# Shaping a nanobody against a VapB-type antitoxin

The target, a VapB-type antitoxin from Moraxellaceae (possibly a single domain of it): MAKVYKIRDDEVDSIKEALMKFVIEKKVLMKESDVIHALIKYHLKNLKAEEVIKYREEVLDKID

The starting binder, a 123-residue nanobody: QVQLQESGGGLVQAGGSLRLSCTTSGLTVRPLGMSWFRQAPGEEREFVGAIWFSLEETDYADSVKGRFTISRDNAKNTFYLQMNSLKTEDTAVYYCAAGVYSDATGTPQIGYWGQGTQVTVSS

Folding the sequences together gives this model.
Amino acid sequence: MAKVYKIRDDEVDSIKEALMKFVIEKKVLMKESDVIHALIKYHLKNLKAEEVIKYREEVLDKID
Amino acid sequence: QVQLQESGGGLVQAGGSLRLSCTTSGLTVRPLGMSWFRQAPGEEREFVGAIWFSLEETDYADSVKGRFTISRDNAKNTFYLQMNSLKTEDTAVYYCAAGVYSDATGTPQIGYWGQGTQVTVSS
Repeated sequence: MAKVYKIRDDEVDSIKEALMKFVIEKKVLMKESDVIHALIKYHLKNLKAEEVIKYREEVLDKID
Repeated sequence: QVQLQESGGGLVQAGGSLRLSCTTSGLTVRPLGMSWFRQAPGEEREFVGAIWFSLEETDYADSVKGRFTISRDNAKNTFYLQMNSLKTEDTAVYYCAAGVYSDATGTPQIGYWGQGTQVTVSS
């Protein structure tokens, strides 16, 4: 079952830029969603809990 | 009307330096990034380097890494290509380019090109 998440505007900008960079490099059509799925597939396993906490504090202004 | 205008090209001796400028006008949205490409006679246009505004990084083709540096002046809508240690194989017309994203197609592309500026490196 699919689930929808909101991505912050500044994060969308970064995804679009990464997409442009990859298309220039490989000359292959890609979608924004392909970048997100690849991050999850190949890099989520390397994400540390302390990085999530840091993001919450520094970007979301939350106290953990 | 969107316009990209390169300047700073010319004739230079091998080992020398040049700085190219690209001035933008008429852009209604911030482009994804700004790129430099070059084309030598009889060859396809090749990527030289790019600056990515949101990612805050620069990328370079292997052939120019360590010799070329891209920068921008935040106040002037101008970005630069500093070319050091020039070689005769750097001889080409240099183009600046602006990347755009189409929400309608969900794809990025080079949306705007400059007219080009000639760089000639003599031995």

The site is a helical stretch of the target from D10 to E25, followed by loop residues L29, M30 and K31 and by helical E32. It mixes charged side chains, such as D13, K16, E17 and K21, with nonpolar L19, M20, V23 and I24. The nanobody meets it with all three CDR loops and with framework residue F47. Residues are numbered sequentially along each chain, not by an antibody scheme.

Every structure and outcome here is a computed prediction, and none comes from an assay. Each variant is built on the best design so far, called the parent, and compared with it. All edits are in the binder.

## The three CDRs along the target helix

Is L32I+F53V+S54K+T107V predicted to gain affinity?

No, predicted affinity falls. In the parent, L32 rests on target K16, E17 and M20, the F53 backbone hydrogen-bonds to E17, and T107 grazes L29. S54 sits against target D13, S14 and E17, with hydrogen bonds to D10, S14 and E17. Lysine may be too long for that spot despite the nearby acids, but the variant has no reliable modelled pose and no edit can be singled out.

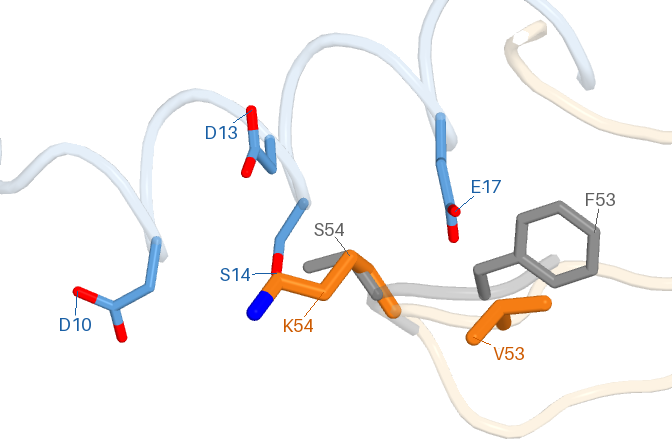
Binder edits S54K and F53V beside target D10, D13, S14 and E17, with old side chains in gray, new ones in orange and target residues in blue. Each close-up shows one of several predicted models, with close polar atoms joined by dashes; the text goes by what most predictions agree on, which may be fewer bonds.

What does P108R do to predicted affinity for the target?

It reduces it. P108, in CDR3, lies on a nonpolar patch formed by target L19, M20 and V23. Arginine cannot be placed with confidence. It plausibly fails because it brings charge to an oily surface and gives up the ring that stiffens the loop.

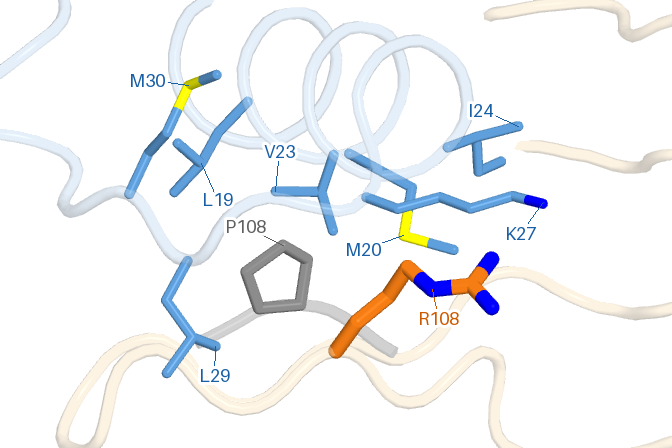
P108R, overlaid on the parent's pose, near target L19, M20, V23 and I24.

Is R30M+S35D+L55Y+I110M a predicted improvement or a regression?

A large regression, with no dependable pose. Methionine cannot keep the salt bridge from binder R30 to target D13. The variant also replaces L55, which nestles against target S14, E17 and A18, and I110, which touches M20. S35 has no lasting target contact, though a charge there could disturb the nanobody itself.

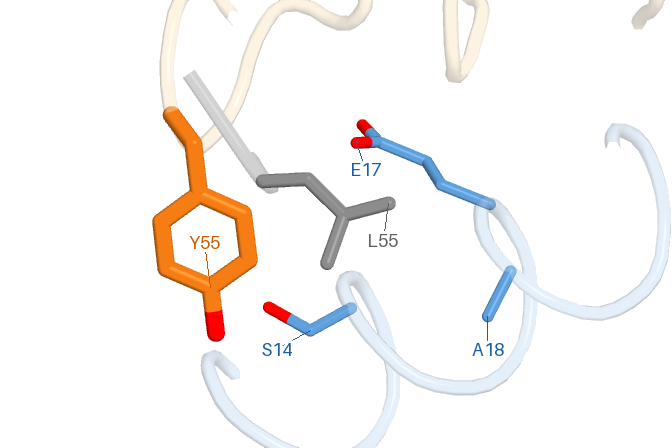
L55Y, overlaid on the parent's pose, beside target S14, E17 and A18.

How is binding expected to change with L32M+L55K?

It is severely impaired, and the complex is too uncertain to show new contacts. Both leucines, in CDR1 and CDR2, lean on the target helix around E17. Lysine might seem a good partner for that glutamate, but position 55 also covers nonpolar A18, where a charge may be unwelcome. L32M could share the blame.

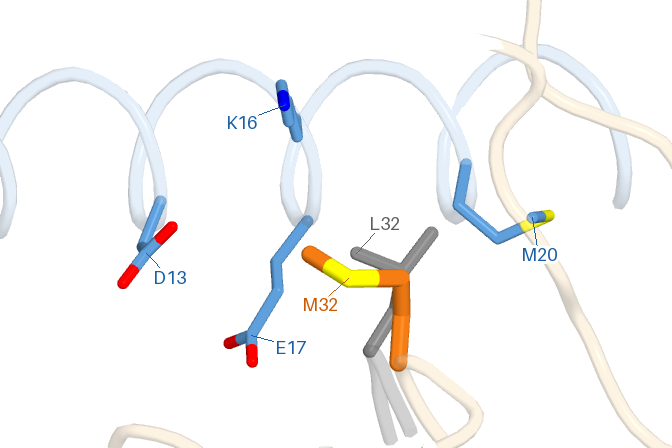
L32M beside target D13, K16, E17 and M20.

## CDR2 and the patch around M20

Does W52H bring a predicted gain in affinity?

No, it brings a steep loss. W52, in CDR2, spreads across target E17, M20, K21 and I24. Histidine yields no trustworthy pose, and its smaller, more polar ring probably makes a poor cover for the nonpolar parts of these side chains.

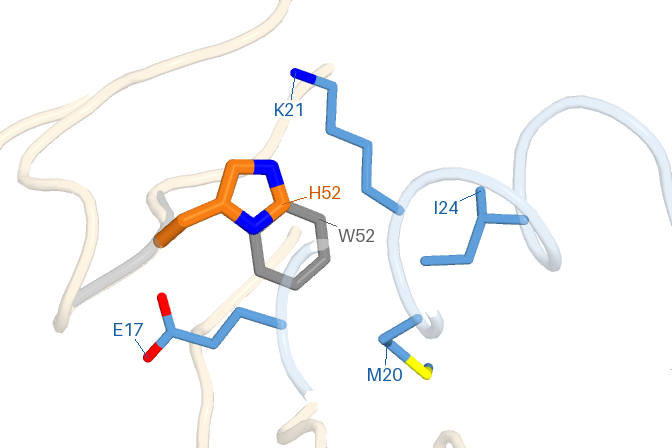
W52H, overlaid on the parent's pose, facing target E17, M20, K21 and I24.

What happens to modelled affinity with L55F+G106V?

It drops sharply, and the binder finds no settled position. Phenylalanine is hydrophobic like L55, but its rigid ring may not fit against target S14 and A18. G106 only brushes target L19, M30 and K31, although a branched valine could strain CDR3. Either edit might be responsible.

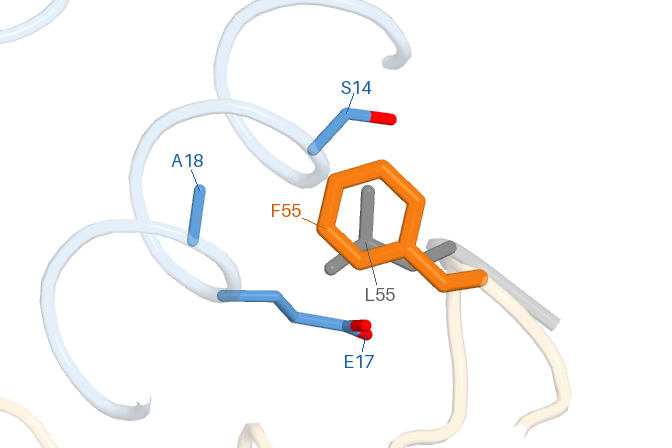
L55F beside target S14, E17 and A18.

Is D59W+P108V predicted to bind better or worse than the parent?

Far worse, with no credible pose. Tryptophan cannot supply the salt bridge that binder D59 makes to target K21, and it adds considerable bulk. Valine keeps position 108 nonpolar beside target L19, M20 and V23, but lacks proline's hold on the backbone. Their effects cannot be separated.

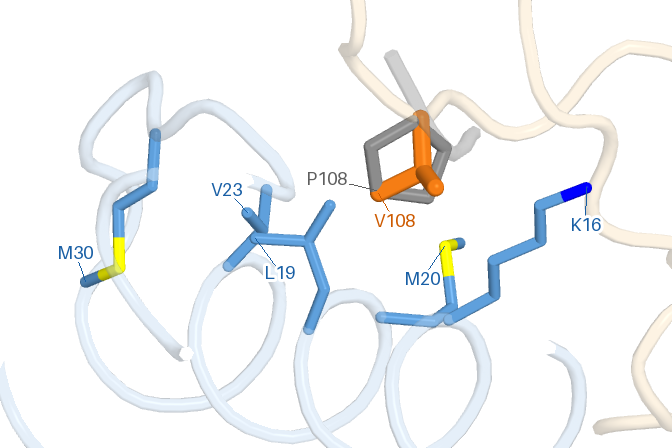
P108V among target K16, L19, M20, V23 and M30.

How does L32N+W52F+P108V+I110V fare in predicted binding?

Binding is heavily impaired. All the edited positions touch target M20 in the parent, and the replacements are mostly smaller or more polar. Thinning the cover around that methionine is a reasonable explanation, though there is no reliable pose to confirm it.

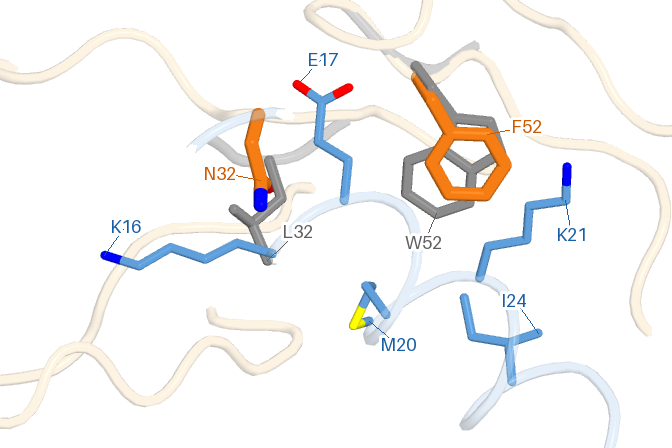
W52F and L32N, overlaid on the parent's pose, near target K16, E17, M20, K21 and I24.

Is affinity expected to rise with L32Y+F53I+L55N+P108F?

No, it falls a long way, and the arrangement of the complex is unresolved. Rings at 32 and 108 may crowd the surface around target M20, while asparagine at 55 puts a polar group by A18. F53 binds target E17 through its backbone, so F53I would probably matter through loop shape.

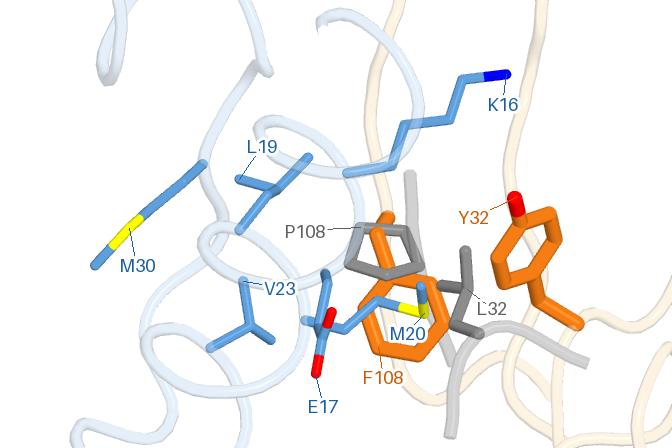
P108F and L32Y near target K16, E17, L19, M20, V23 and M30.

What does L55H alone do to computed affinity?

It reduces it greatly, leaving no convincing pose. This isolates position 55, previously changed only alongside others. Leucine's contact with target S14, E17 and A18 appears important, and a flat, polar ring seems unable to replace it.

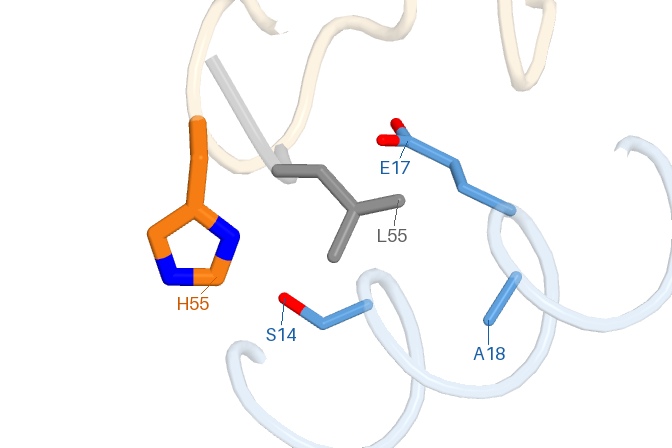
L55H, overlaid on the parent's pose, beside target S14, E17 and A18.

Does I110T improve on the parent in predicted binding, or fall behind?

It falls behind, and its placement is uncertain. I110, in CDR3, rests against target M20. Threonine keeps the branching but is shorter and carries a hydroxyl, so the loss suggests that this contact needs nonpolar bulk.

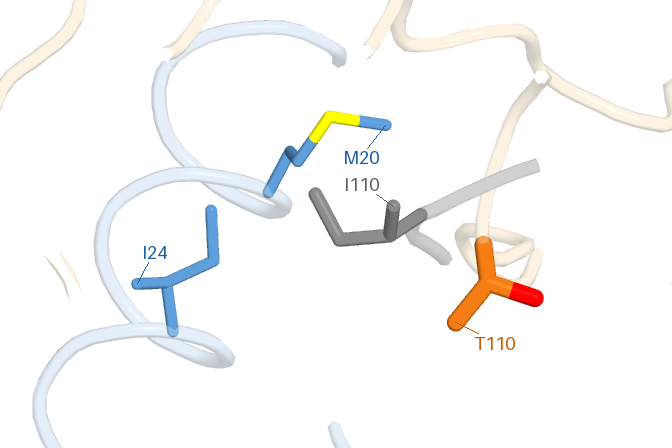
I110T near target M20 and I24.

## Around E17, K21 and E32

What is the predicted binding outcome of W52Y+S54A?

Binding improves, and this variant becomes the parent. Y52 keeps contact with target E17 and K21 but no longer lies on M20 and I24. A54 gives up serine's hydrogen bonds to target D10 and S14, while still touching D13 and S14 and keeping its backbone bond to E17. Binder D59 also loses its salt bridge to K21.

These losses do not explain the gain. Smaller side chains may let CDR2 sit more comfortably, and alanine, unlike serine, has no hydroxyl to strip of water. Neither edit can claim the credit alone.

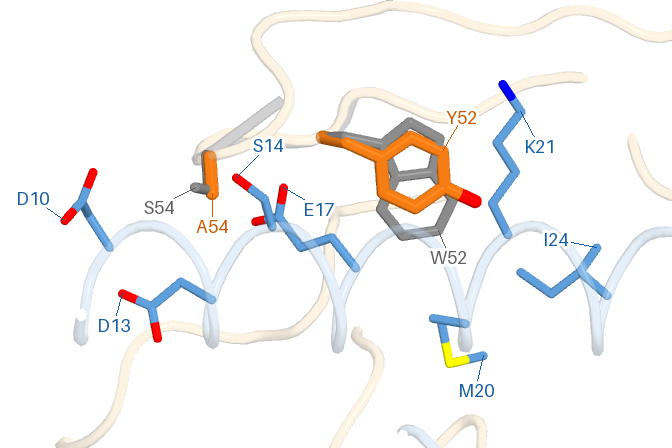
S54A and W52Y beside target D10, D13, S14, E17, M20, K21 and I24.

Is L55M a gain-of-affinity edit in the prediction?

No, affinity is about the same, so leucine stays. Methionine reproduces the contacts with target S14, E17 and A18, including the backbone hydrogen bond. Elsewhere, binder F37 reaches target I24, and D59 comes near the like-charged E25. Together with L55H, this suggests that position 55 suits a nonpolar chain of roughly leucine's size.

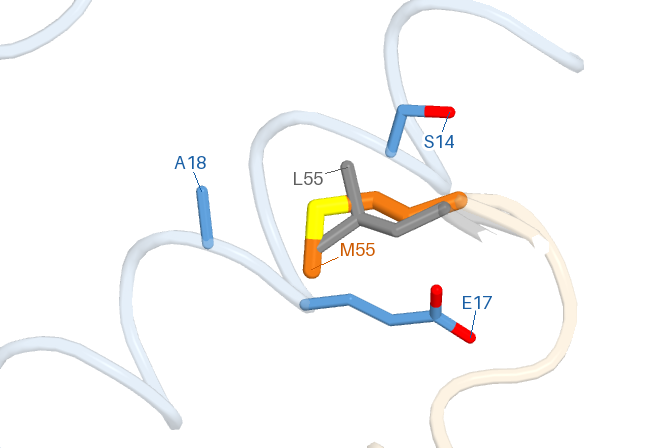
L55M beside target S14, E17 and A18.

What does F53L+D59G+Y101R+T105D do to predicted affinity?

It lowers it. Y101 lies against target K16 and E32 and hydrogen-bonds to E32, whereas R101 holds no stable contact, perhaps because K16 repels it. L53 keeps the backbone bond to target E17, G59 drops a faint contact with K21, and D105 just reaches K31.

Binder L32 and P108 also slip off target M20, and P108 off V23. New contacts from binder G33 to E17 and V100 to M20 apparently do not compensate.

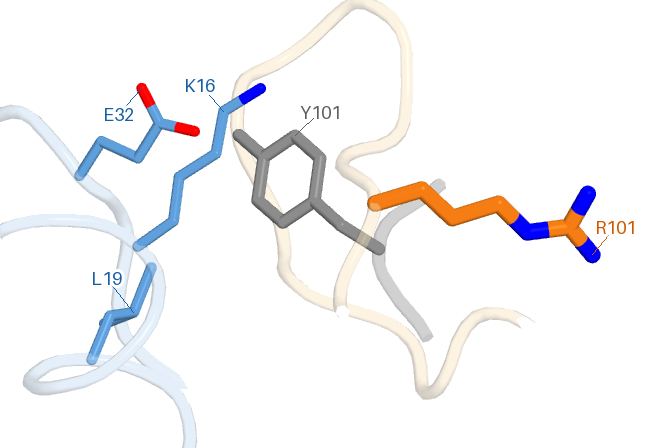
Y101R near target K16, L19 and E32.

Is A54N+T105Q a modelled improvement or a regression?

A major regression. N54 adds a hydrogen bond to target E17 but leaves S14, while Q105 only skims K31. Farther away, binder Y101 loses its contact with K16 and its bond to E32, and L32 leaves M20. Binder F37, V100 and S102 pick up I24, M20 and E32 respectively. One reading is that a larger residue at 54 shifts the whole binder, though T105Q may contribute.

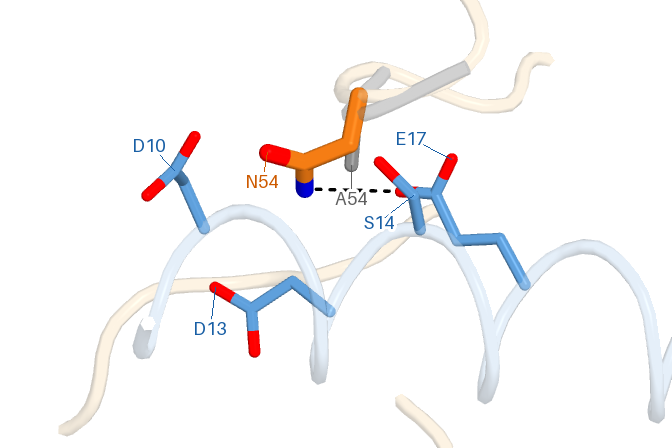
A54N beside target D10, D13, S14 and E17.

How is binding predicted to respond to Y52F+A54G+Y101D+Q109R?

It is strongly impaired, with no reliable pose. The edits remove the Y52 hydroxyl, the A54 methyl beside target D13 and S14, and the Y101 ring. They also put an acid near target E32 and a positive charge at 109, which grazes M20. Any of these could hurt.

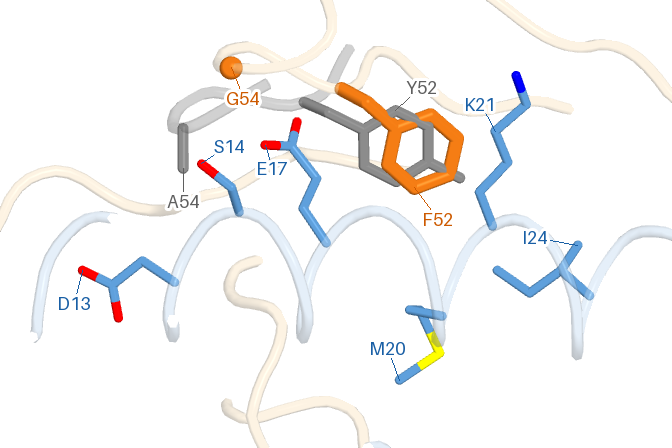
Y52F and A54G near target D13, S14, E17, M20, K21 and I24.

Is Y52E predicted to strengthen binding?

No, it weakens it greatly, and the binder cannot be placed with any certainty. Y52 lies against both target E17 and K21. Glutamate could in principle pair with the lysine, but it would face another acid and forfeit the ring's broad surface, which probably costs more.

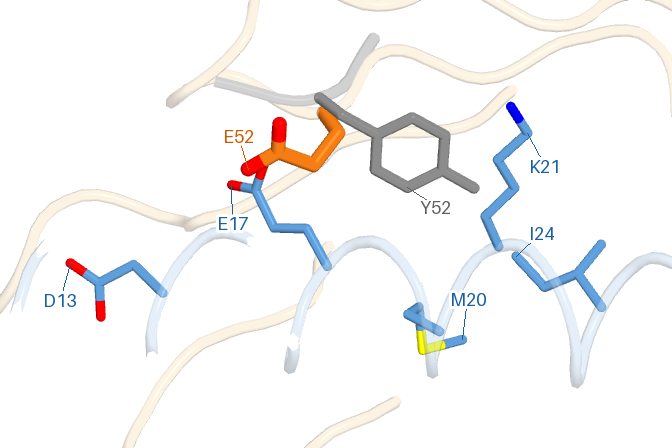
Y52E, overlaid on the parent's pose, near target D13, E17, M20, K21 and I24.

## CDR3 and the target loop

What does G106R do to expected affinity?

It raises it, and the edit is carried forward. G106 makes only glancing contact with target M30, whereas arginine reaches E32 and forms a salt bridge. That pairing is the likely source of the gain. It comes even though binder Y101 stops resting on E32 and D59 moves near the like-charged target E25.

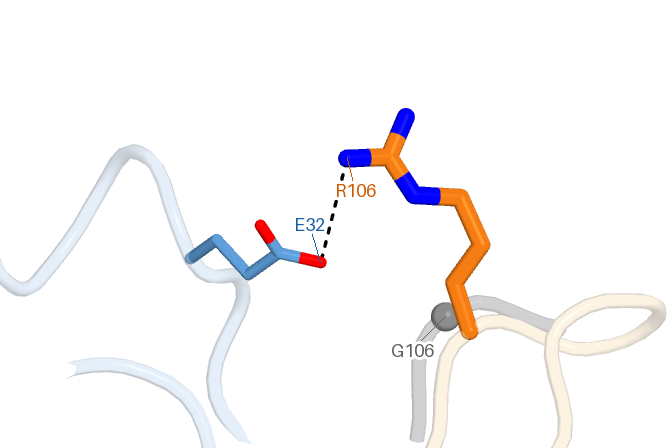
G106R beside target E32.

Is Y101W+S102D+T107Y+Q109Y a predicted improvement or a regression?

An improvement, and the edits are kept. W101 trades tyrosine's hydrogen bond to target E32 for broader contact across K16, L19 and E32. Y107 extends threonine's contact with target L29 to M30 and K31, and hydrogen-bonds to K31, which also gains a backbone hydrogen bond from binder T105.

D102 makes no lasting contact and Y109 only grazes target M20, while binder R106 now sits near the like-charged K16. The wider aromatic coverage at 101 and 107 is the most plausible benefit, but no variant isolates it.

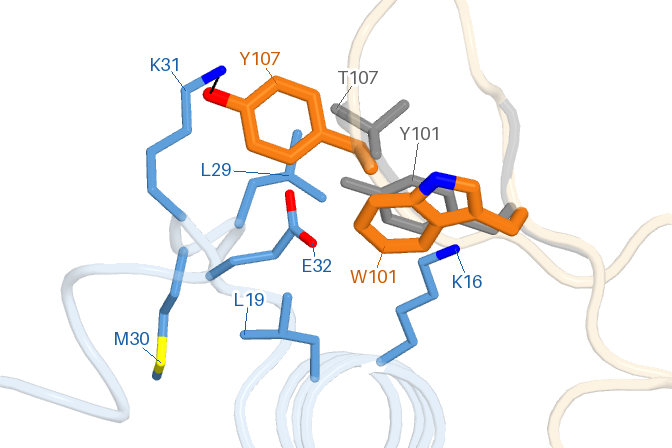
Y101W and T107Y near target K16, L19, L29, M30, K31 and E32.

## The whole interface

The best design carries W52Y+S54A+Y101W+S102D+G106R+T107Y+Q109Y. It is predicted to bind far better than the start, with a confidently modelled interface.

Its sequence: QVQLQESGGGLVQAGGSLRLSCTTSGLTVRPLGMSWFRQAPGEEREFVGAIYFALEETDYADSVKGRFTISRDNAKNTFYLQMNSLKTEDTAVYYCAAGVWDDATRYPYIGYWGQGTQVTVSS

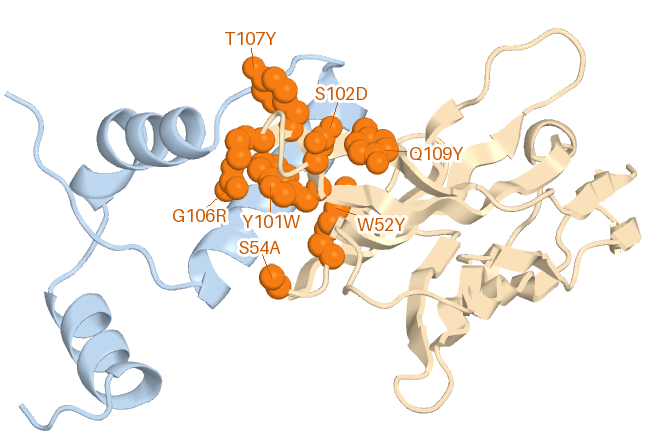
The final complex, with the target in pale blue, the binder in pale orange and side chains that differ from the start as orange spheres.

What does this target want from a binder?

Along the helix, the predictions favor a close-fitting CDR2 whose backbone at 53 to 55 hydrogen-bonds to target E17. That goes with tyrosine at 52, a small alanine at 54, and leucine or methionine at 55. They favor nonpolar cover for target M20 from binder L32, P108 and I110, while framework F37 and F47 meet I24. Binder R30 and E57 retain salt bridges to target D13 and K21.

Toward the target loop, they favor arginine at 106 to pair with E32, and large aromatics at 101 and 107, though those two arrived with other edits.

The clearest things to avoid are histidine or glutamate at 52, histidine at 55, arginine at 108 and threonine at 110, each of which weakens predicted binding on its own. Variants with several edits also caution against larger residues at 54, rings or polar groups at 55, and charge at 101. On this site, the predictions favor keeping the nonpolar contacts intact and placing new charge at the edge, within reach of an opposite one.